# Shaping a minibinder for ribonuclease VapC

The target, ribonuclease VapC from Alphaproteobacteria: MILLDTDAVSNESKRVPDPNAAAWLASQVDGTLFLSVVTIDEIEYGIAKISKSGKEVAAQKLCAWRDGLVHRFSSRILPVTIEVSKRCGRLRAELGHGGYDILIAATAIEHGLVVATRNMKHFGPTGVSLVNPWT

The starting binder, a helical protein of 86 residues: MEALSEEEYERMMRRFDRASKNFPKEIKEAMSFALSIFAEIAGTGLDDPEEIIAEAIRLANEYGRPLTEDELERYFRLFRVLRSAQ

Predicted starting complex, target first:
């Protein structure tokens, strides 16, 4: 059971997708893949920035992609619960820094998931199990 | 969907081989087979993803190596990534 970080799930939406990550994702069974609600936040932020810059056609294509993603994952988009929040706070205190990566790690730990990420240095200190689809 | 030249197909398959070097053999074989099917369909003029997937299902069955619609949808996304990469 795998929690995708934002880069891993959004690779297919990039102008130049990485083929290693694309092949890895295509080899997975969808029912074993999860997202954090934090990833939806990050995707929406990116779409809103593109729209604000006047690139409405590009923003609309990303909206269609985002809608398909939400439909595909449905209940496999995990919320930030009280228990996830408590774990995130403890991890931030231990590590001396914060960010969405710590929320994703806390979510994965609470659900017993492996994080798929290219950002091995950011996640390693959290003790979460990791896989890097880019290698 | 535009046809692939022999050179483009070989380049796509080299990228796939590198990207999948650590995959289980059975999974690599299914993905490789699907990529060859989409390469074959690429020369037929089909552009609608639903029609492309339907034709891929038909060809996979004809070749005696059936794949699920969900697998073919994933492998079609991979095909597009691999053909568009440098």
């Amino acid at each position: 059971m795998i929690l995708l970080d934002t880069d891993a799930v959004s690779n297919e939406s990039k102008r130049v997708p990485d083929p290693n990550a694309a092949a890895w994702l295509a080899s997975q069974v969808d029912g074993t893949l999860f997202l954090s609600v934090v990833t939806i936040d990050e995707i929406e932020y990116g779409i809103a920035k593109i729209s604000k810059s006047g690139k409405e056609v590009a923003a609309q294509k990303l909206c269609a992609w985002r809608d398909g993603l939400v439909h595909r994952f449905s209940s496999r988009i995990l919320p930030v619960t009280i228990e996830v929040s408590k774990r995130c706070g403890r991890l931030r205190a231990e590590l001396g820094h914060g960010g969405y990566d710590i929320l994703i790690a806390a979510t994965a730990i609470e659900h017993g998931l492996v994080v798929a990420t290219r950002n091995m240095k950011h996640f390693g200190p959290t003790g979460v199990s990791l896989v890097n689809p880019w290698t | 969907m535009e046809a692939l030249s022999e050179e483009e197909y070989e380049r796509m398959m080299r990228r796939f081989d590198r990207a999948s070097k650590n995959f289980p053999k059975e999974i690599k074989e299914a993905m490789s087979f699907a990529l060859s099917i989409f390469a074959e369909i690429a020369g037929t003029g089909l552009d609608d993803p639903e029609e492309i997937i339907a034709e891929a299902i038909r060809l996979a069955n004809e070749y005696g190596r059936p794949l699920t619609e969900d697998e073919l949808e994933r492998y079609f996304r991979l095909f597009r990534v691999l053909r568009s990469a440098q």

The site centres on a target helix that presents Pro19, Asn20, Ala22, Ala23, Trp24, Ala26 and Ser27, a surface rich in small, nonpolar side chains. Around it lie the target's loop residues Pro17 and Gln28 and the charged Glu12 and Arg72. The binder meets this patch with its fourth helix, parts of its first two helices and the loop between those two.

Every structure and outcome here is predicted by computation, and none is measured in an experiment. Each design makes one replacement in the template, meaning the best binder so far, and is compared with it.

## 1. F23S

Problem: Binder Phe23 reaches from a loop to target Ala23, Trp24 and Ser27. What happens when it shrinks to serine?

Solution: The design is about level by the score, and the template stays. Ser23 only grazes target Ser27, while binder Ala19 shifts from target Asn20 to Pro19. The ring apparently contributes less than its contacts suggest.

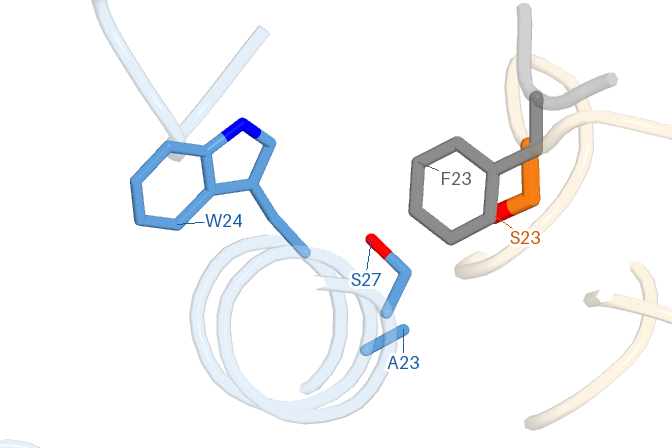
F23S beside target Ala23, Trp24 and Ser27, with the old side chain gray, the new one orange and target residues blue. Each close-up shows one of several predicted models, with close polar atoms joined by dashes; the discussion ignores those that don't recur across predictions.

## 2. V81F

Problem: Val81, in the binder's fourth helix, rests against target Pro17 and Ala22. How does a larger hydrophobe fare?

Solution: By the model, this design is far less likely to bind, so valine stays. No reliable binding arrangement emerges. The space may be too tight for an aromatic ring.

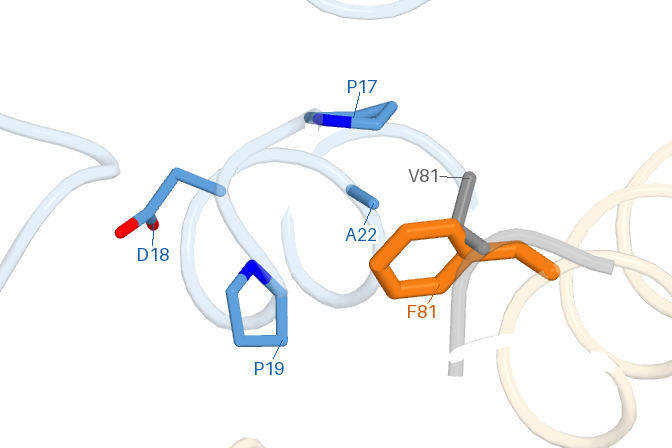
V81F with target Pro17, Asp18, Pro19 and Ala22.

## 3. L78K

Problem: Leu78, one turn earlier in that helix, covers target Ala22, Ala23 and Ala26. What does lysine do here?

Solution: The result is far inferior by the score and is discarded. The binder cannot be placed with confidence. Probably the alanine methyl groups offer nothing to compensate for burying a charge.

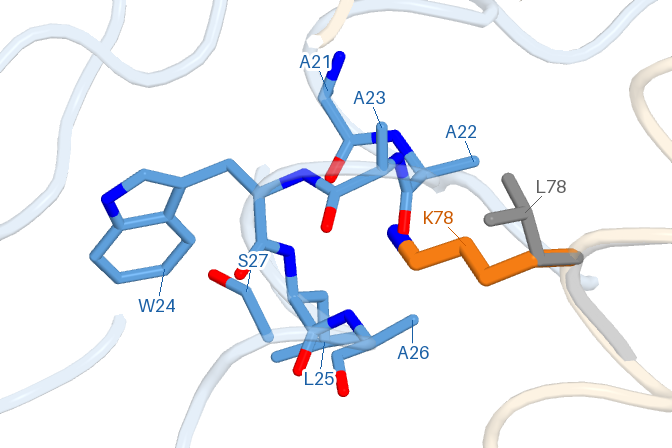
L78K laid onto the template's pose, along target residues Ala21 to Ser27.

## 4. L78P

Problem: What if the same leucine, lying over the target's alanines, becomes proline?

Solution: Binding is far less likely, by the model, and Leu78 remains. Again the complex is uncertain. Proline lacks both leucine's reach and the backbone amide hydrogen a helix uses, so it may spoil packing and helix together.

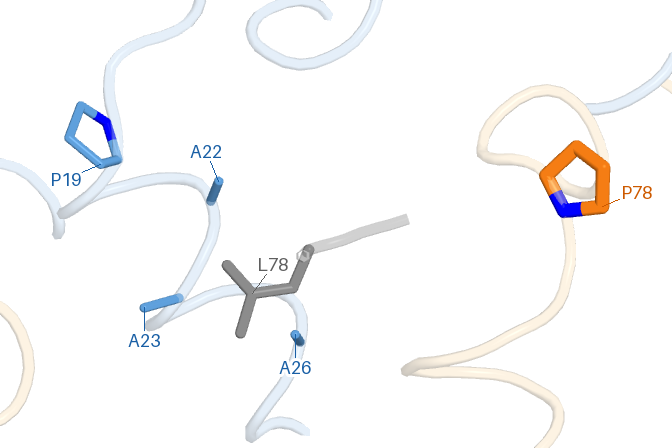
L78P laid onto the template's pose, with target Pro19, Ala22, Ala23 and Ala26.

## 5. L59R

Problem: Leu59, in the binder's third helix, has no lasting contact with the target. Does arginine make a difference?

Solution: The design is superior by the score and becomes the template. Arg59 also stays off the target, but binder Arg74 gains contact with target Gln28 and Asp30, and binder Arg77 switches its salt bridge from target Glu12 to Asp30. The benefit seems indirect, and its route is unclear.

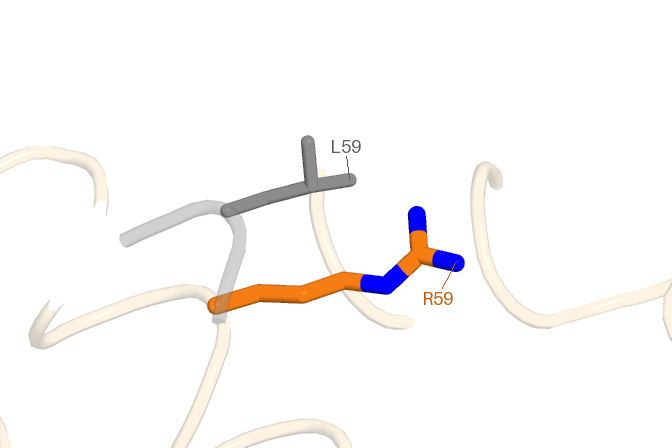
L59R, with no target residue near enough to draw.

## 6. A19E

Problem: Ala19, in the binder's first helix, starts out against target Asn20. How does glutamate compare?

Solution: The model finds this design far less likely to bind, and alanine is kept. No dependable placement is found. A long, charged side chain may lack room and access to water where a methyl group fits.

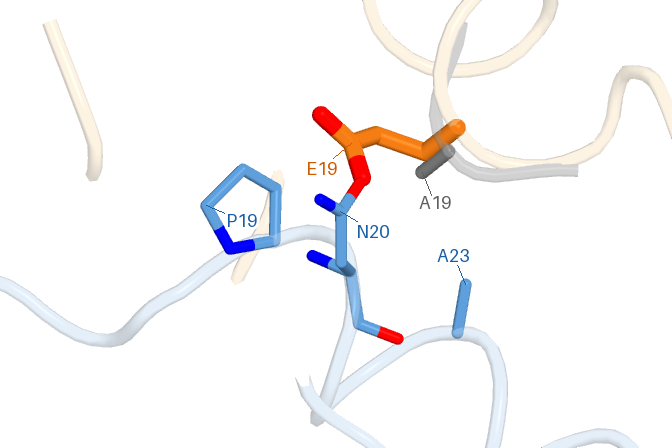
A19E laid onto the template's pose, near target Pro19, Asn20 and Ala23.

## 7. A34G

Problem: Ala34, in the binder's second helix, makes no consistent target contact. What follows from removing its methyl group?

Solution: By the score, the design is far superior, and G34 joins Arg59 in the template. The glycine has no steady partner on the target either. Elsewhere, binder Ile27 now meets target Ser27, while binder Tyr75 leaves target Ala26. Perhaps the helices settle differently, though the contacts hardly explain so large a gain.

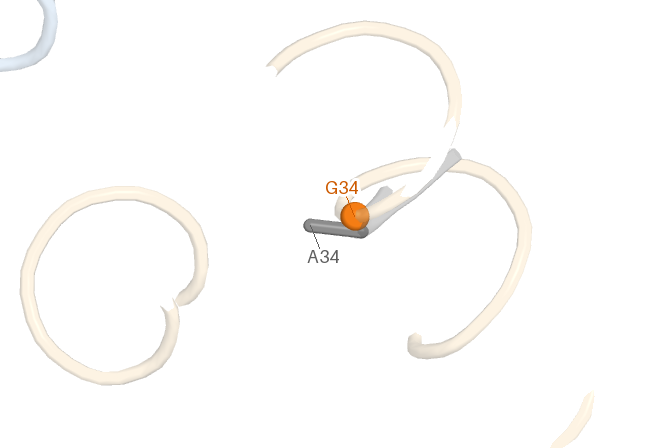
A34G, with no target residue within drawing range.

## 8. F23W

Problem: Binder Phe23 still lies against target Ala23, Trp24 and Ser27. What does a bigger ring bring?

Solution: This design is far inferior by the score, so phenylalanine stays. Tryptophan touches the same residues, and binder Arg74 gains target Val29, but binder Ile27 loses target Ser27 and binder Met31 loses target Ala23. Since serine is tolerated in the earlier template, the likely trouble is extra bulk displacing neighbours.

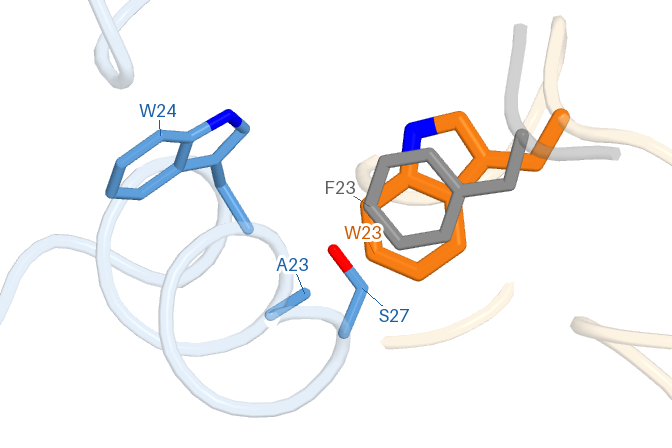
F23W against target Ala23, Trp24 and Ser27.

## 9. A85L

Problem: Ala85, near the end of the binder's fourth helix, has no stable target contact. What changes with leucine?

Solution: The design is more likely to bind, by the model, and is carried forward as the template. Leu85 reaches target Val16, Pro17 and Pro19. Binder Arg15 also gains target Pro19, and binder Val81 gains target Glu12. The longer side chain plausibly covers nonpolar surface that alanine cannot reach.

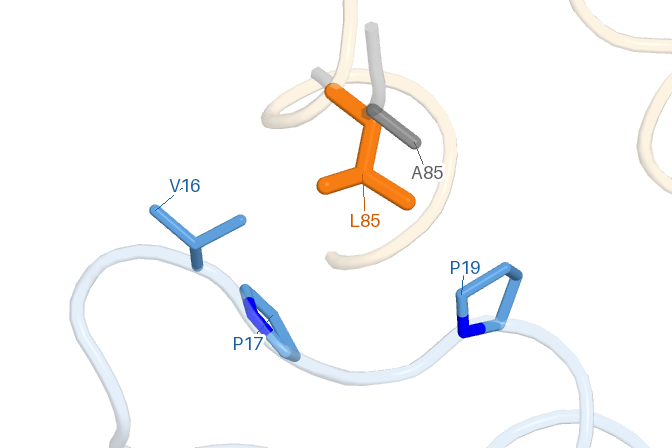
A85L with target Val16, Pro17 and Pro19.

## 10. V81R

Problem: Binder Val81 now touches target Glu12 as well as Pro17 and Ala22. How does arginine fare near that acid?

Solution: It is far inferior by the score, leaving the template unchanged. The binder has no convincing position on the target. Although arginine can pair with glutamate, its length and charge probably suit the space by target Pro17 and Ala22 poorly.

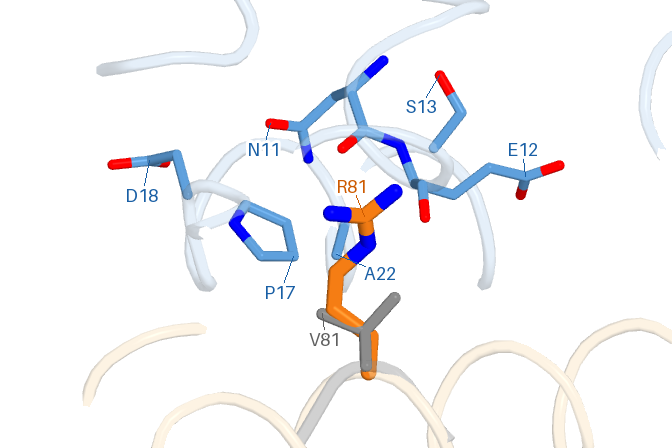
V81R laid onto the template's pose, among target residues including Glu12, Pro17, Asp18 and Ala22.

## 11. A19P

Problem: In this template, binder Ala19 only brushes target Pro19, Asn20 and Ala23. What is the effect of proline?

Solution: By the model, binding becomes far less likely, and the replacement is dropped. The docking is uncertain. Proline may distort the first helix or, like glutamate, crowd a close approach to the target.

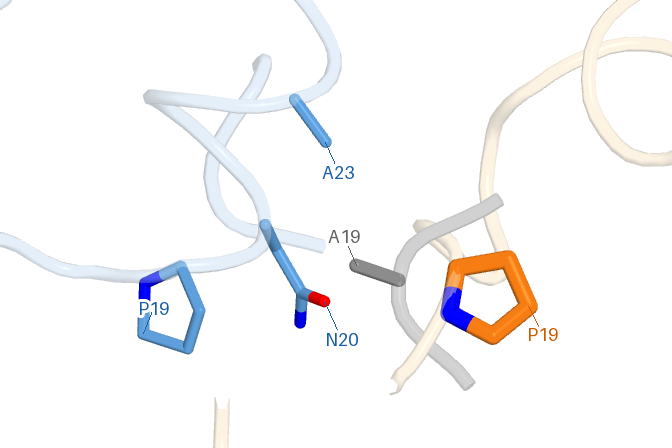
A19P near target Pro19, Asn20 and Ala23.

## 12. F33H

Problem: Phe33, in the binder's second helix, does not steadily touch the target. Does a smaller, more polar ring matter?

Solution: The design is superior by the score, so His33 enters the template. Histidine likewise makes no persistent target contact, and the interface offers no explanation for the gain.

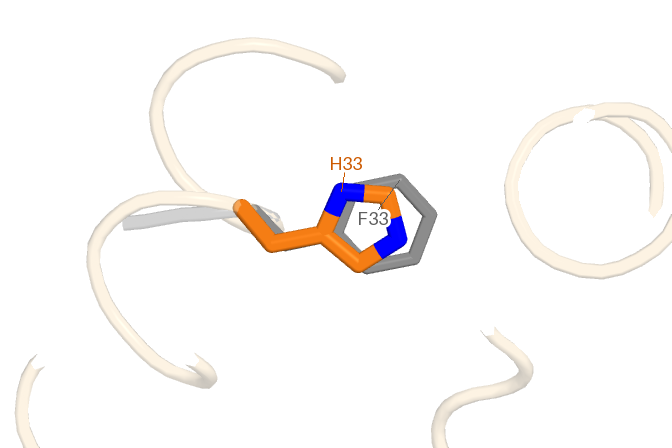
F33H, with no target residue close enough to show.

## 13. R77Q

Problem: Arg77, in the binder's fourth helix, forms a salt bridge with target Asp30 but also lies against the like-charged target Arg72. How does neutral glutamine shift the balance?

Solution: The design is far less likely to bind, by the model, and arginine stays. Gln77 holds no regular target contact, and binder Leu85 loses target Pro17. The salt bridge and packing seem to outweigh any repulsion.

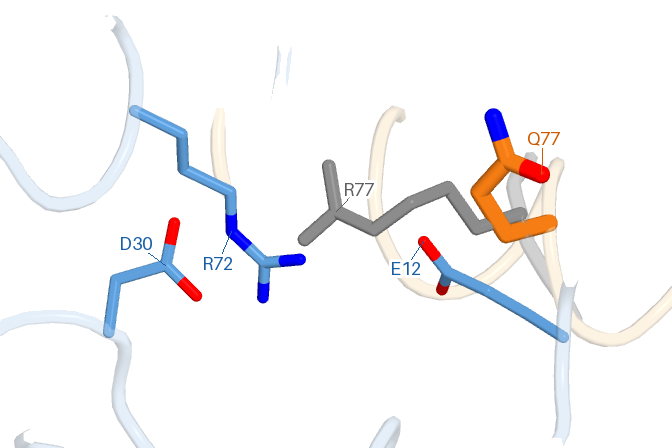
R77Q with target Glu12, Asp30 and Arg72.

## 14. V81D

Problem: Binder Val81 sits among target Glu12, Pro17 and Ala22. What about aspartate, which is similar in size?

Solution: The score marks it as far inferior, and valine is retained. No trustworthy complex is predicted. Aspartate would probably bury a charge beside the target's negative Glu12. Taken with phenylalanine and arginine, this suggests a need for something both compact and nonpolar.

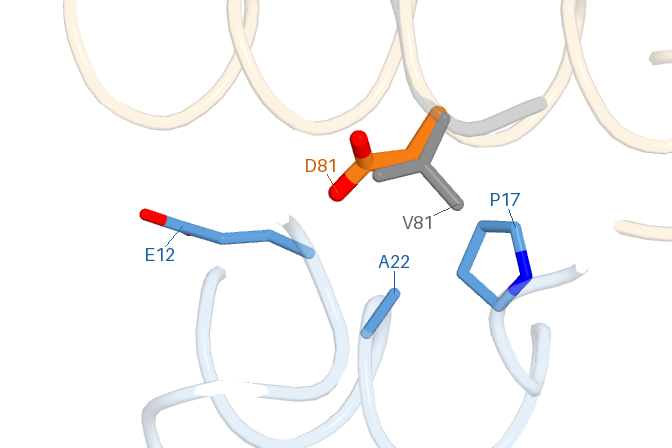
V81D laid onto the template's pose, with target Glu12, Pro17 and Ala22.

## 15. L85F

Problem: In the current template, binder Leu85 leans on target Pro17 and Pro19. How does phenylalanine compare?

Solution: The design is inferior by the score, so leucine remains. Phe85 keeps target Pro19 but misses Pro17. A flat, rigid ring may span the prolines less well than a branched chain.

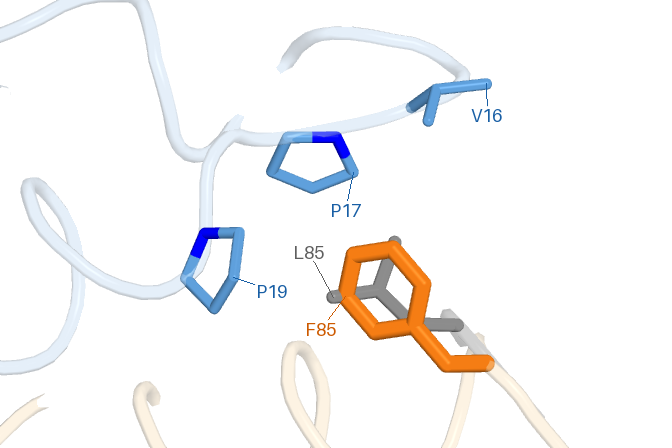
L85F beside target Val16, Pro17 and Pro19.

## 16. L78M

Problem: Binder Leu78 still covers target Ala22, Ala23 and Ala26. What happens with methionine, also hydrophobic but unbranched?

Solution: By the model, the design is less likely to bind, and the template stands. Met78 keeps target Ala23 and Ala26 but loses Ala22, while binder Leu82 takes over from binder Arg15 on target Pro19. Methionine seems to supply suitable chemistry with poorer coverage.

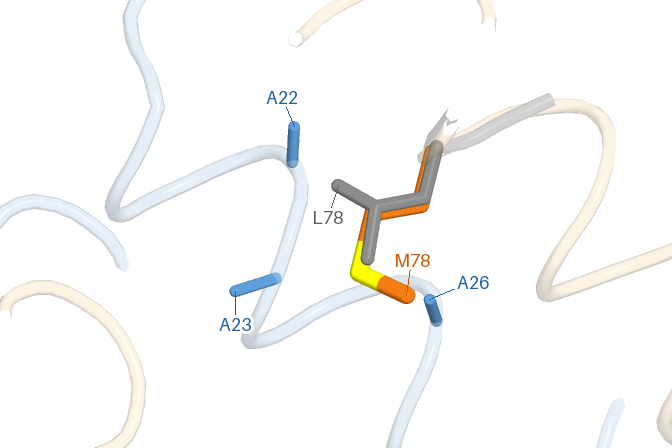
L78M over target Ala22, Ala23 and Ala26.

## 17. R15F

Problem: Arg15, in the binder's first helix, rests on target Pro19. What does an aromatic ring do in its place?

Solution: This design is far inferior by the score and is set aside. With no reliable picture of the complex, the cause is unclear. The position may need arginine's flexibility or its charged, water-friendly tip.

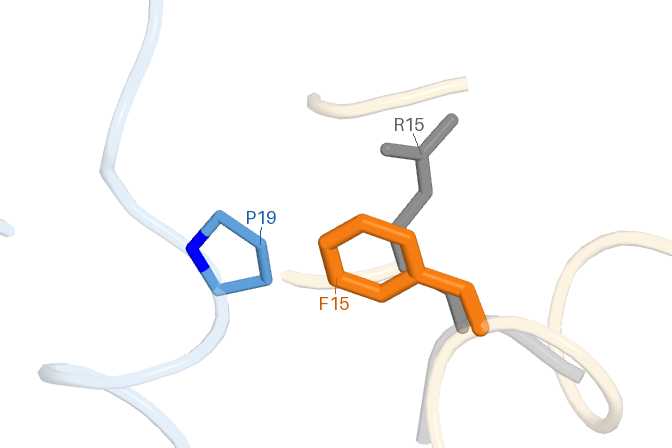
R15F laid onto the template's pose, next to target Pro19.

## 18. L78I

Problem: Isoleucine has the same atoms as binder Leu78 but branches nearer the backbone. How does it fare on target Ala22, Ala23 and Ala26?

Solution: Binding is far less likely, by the model, and leucine is kept. Ile78 touches the same alanines, yet binder Leu85 loses target Pro17. The altered branching may shift how the helix sits. All the replacements here suggest that shape matters alongside hydrophobicity.

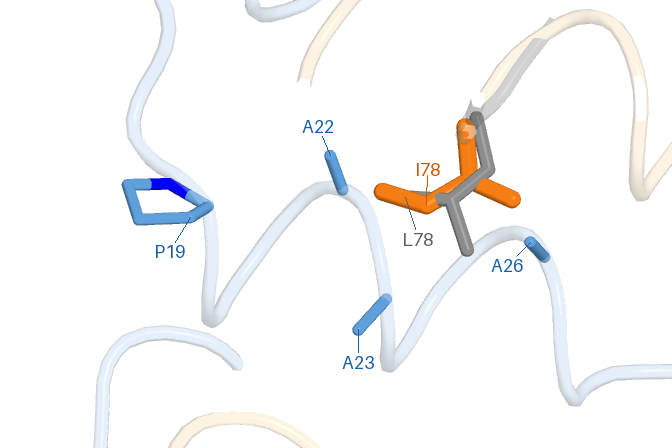
L78I with target Pro19, Ala22, Ala23 and Ala26.

## What this target wants from a binder

The best design carries L59R, A34G, A85L and F33H: MEALSEEEYERMMRRFDRASKNFPKEIKEAMSHGLSIFAEIAGTGLDDPEEIIAEAIRRANEYGRPLTEDELERYFRLFRVLRSLQ

It is far superior to the starting binder by the score, and its interface is predicted with confidence.

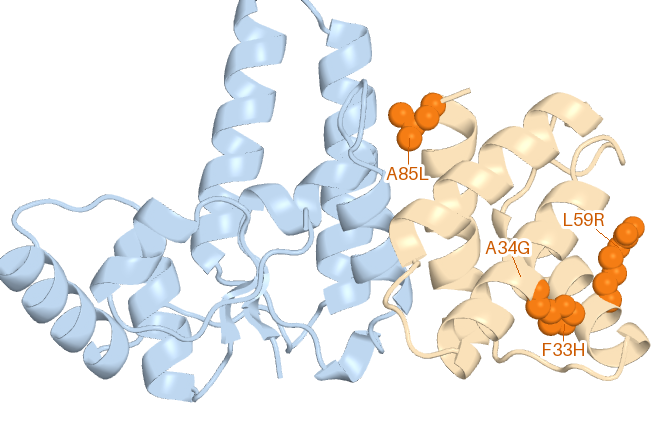
The whole final complex, with the target pale blue, the binder pale orange and side chains that differ from the start as orange spheres.

The predictions favor a closely fitted nonpolar stripe on the binder's fourth helix: Leu78 over the target's alanines, compact Val81 by target Pro17 and Ala22, and Leu85 across target Pro17 and Pro19. Beside it they favor binder Arg77, paired with target Asp30. Binder Arg74 hydrogen-bonds to the backbone of target Ala26 and Gln28, and binder Ile27 and Met31 pack around target Ser27, though no replacement tests these positions.

In the binder's first helix, the predictions prefer small Ala19 and flexible Arg15. Loop position 23 accepts phenylalanine or, in the starting binder, serine. Away from the interface, Arg59, Gly34 and His33 each help, for reasons that remain uncertain.

The choices to avoid, by these predictions, are charge at binder positions 19, 78 and 81, proline at 19 and 78, and loss of the arginine at 77. Aromatic rings at 15, 81 and 85 and tryptophan at 23 are also disfavored, as are even close relatives of leucine at 78.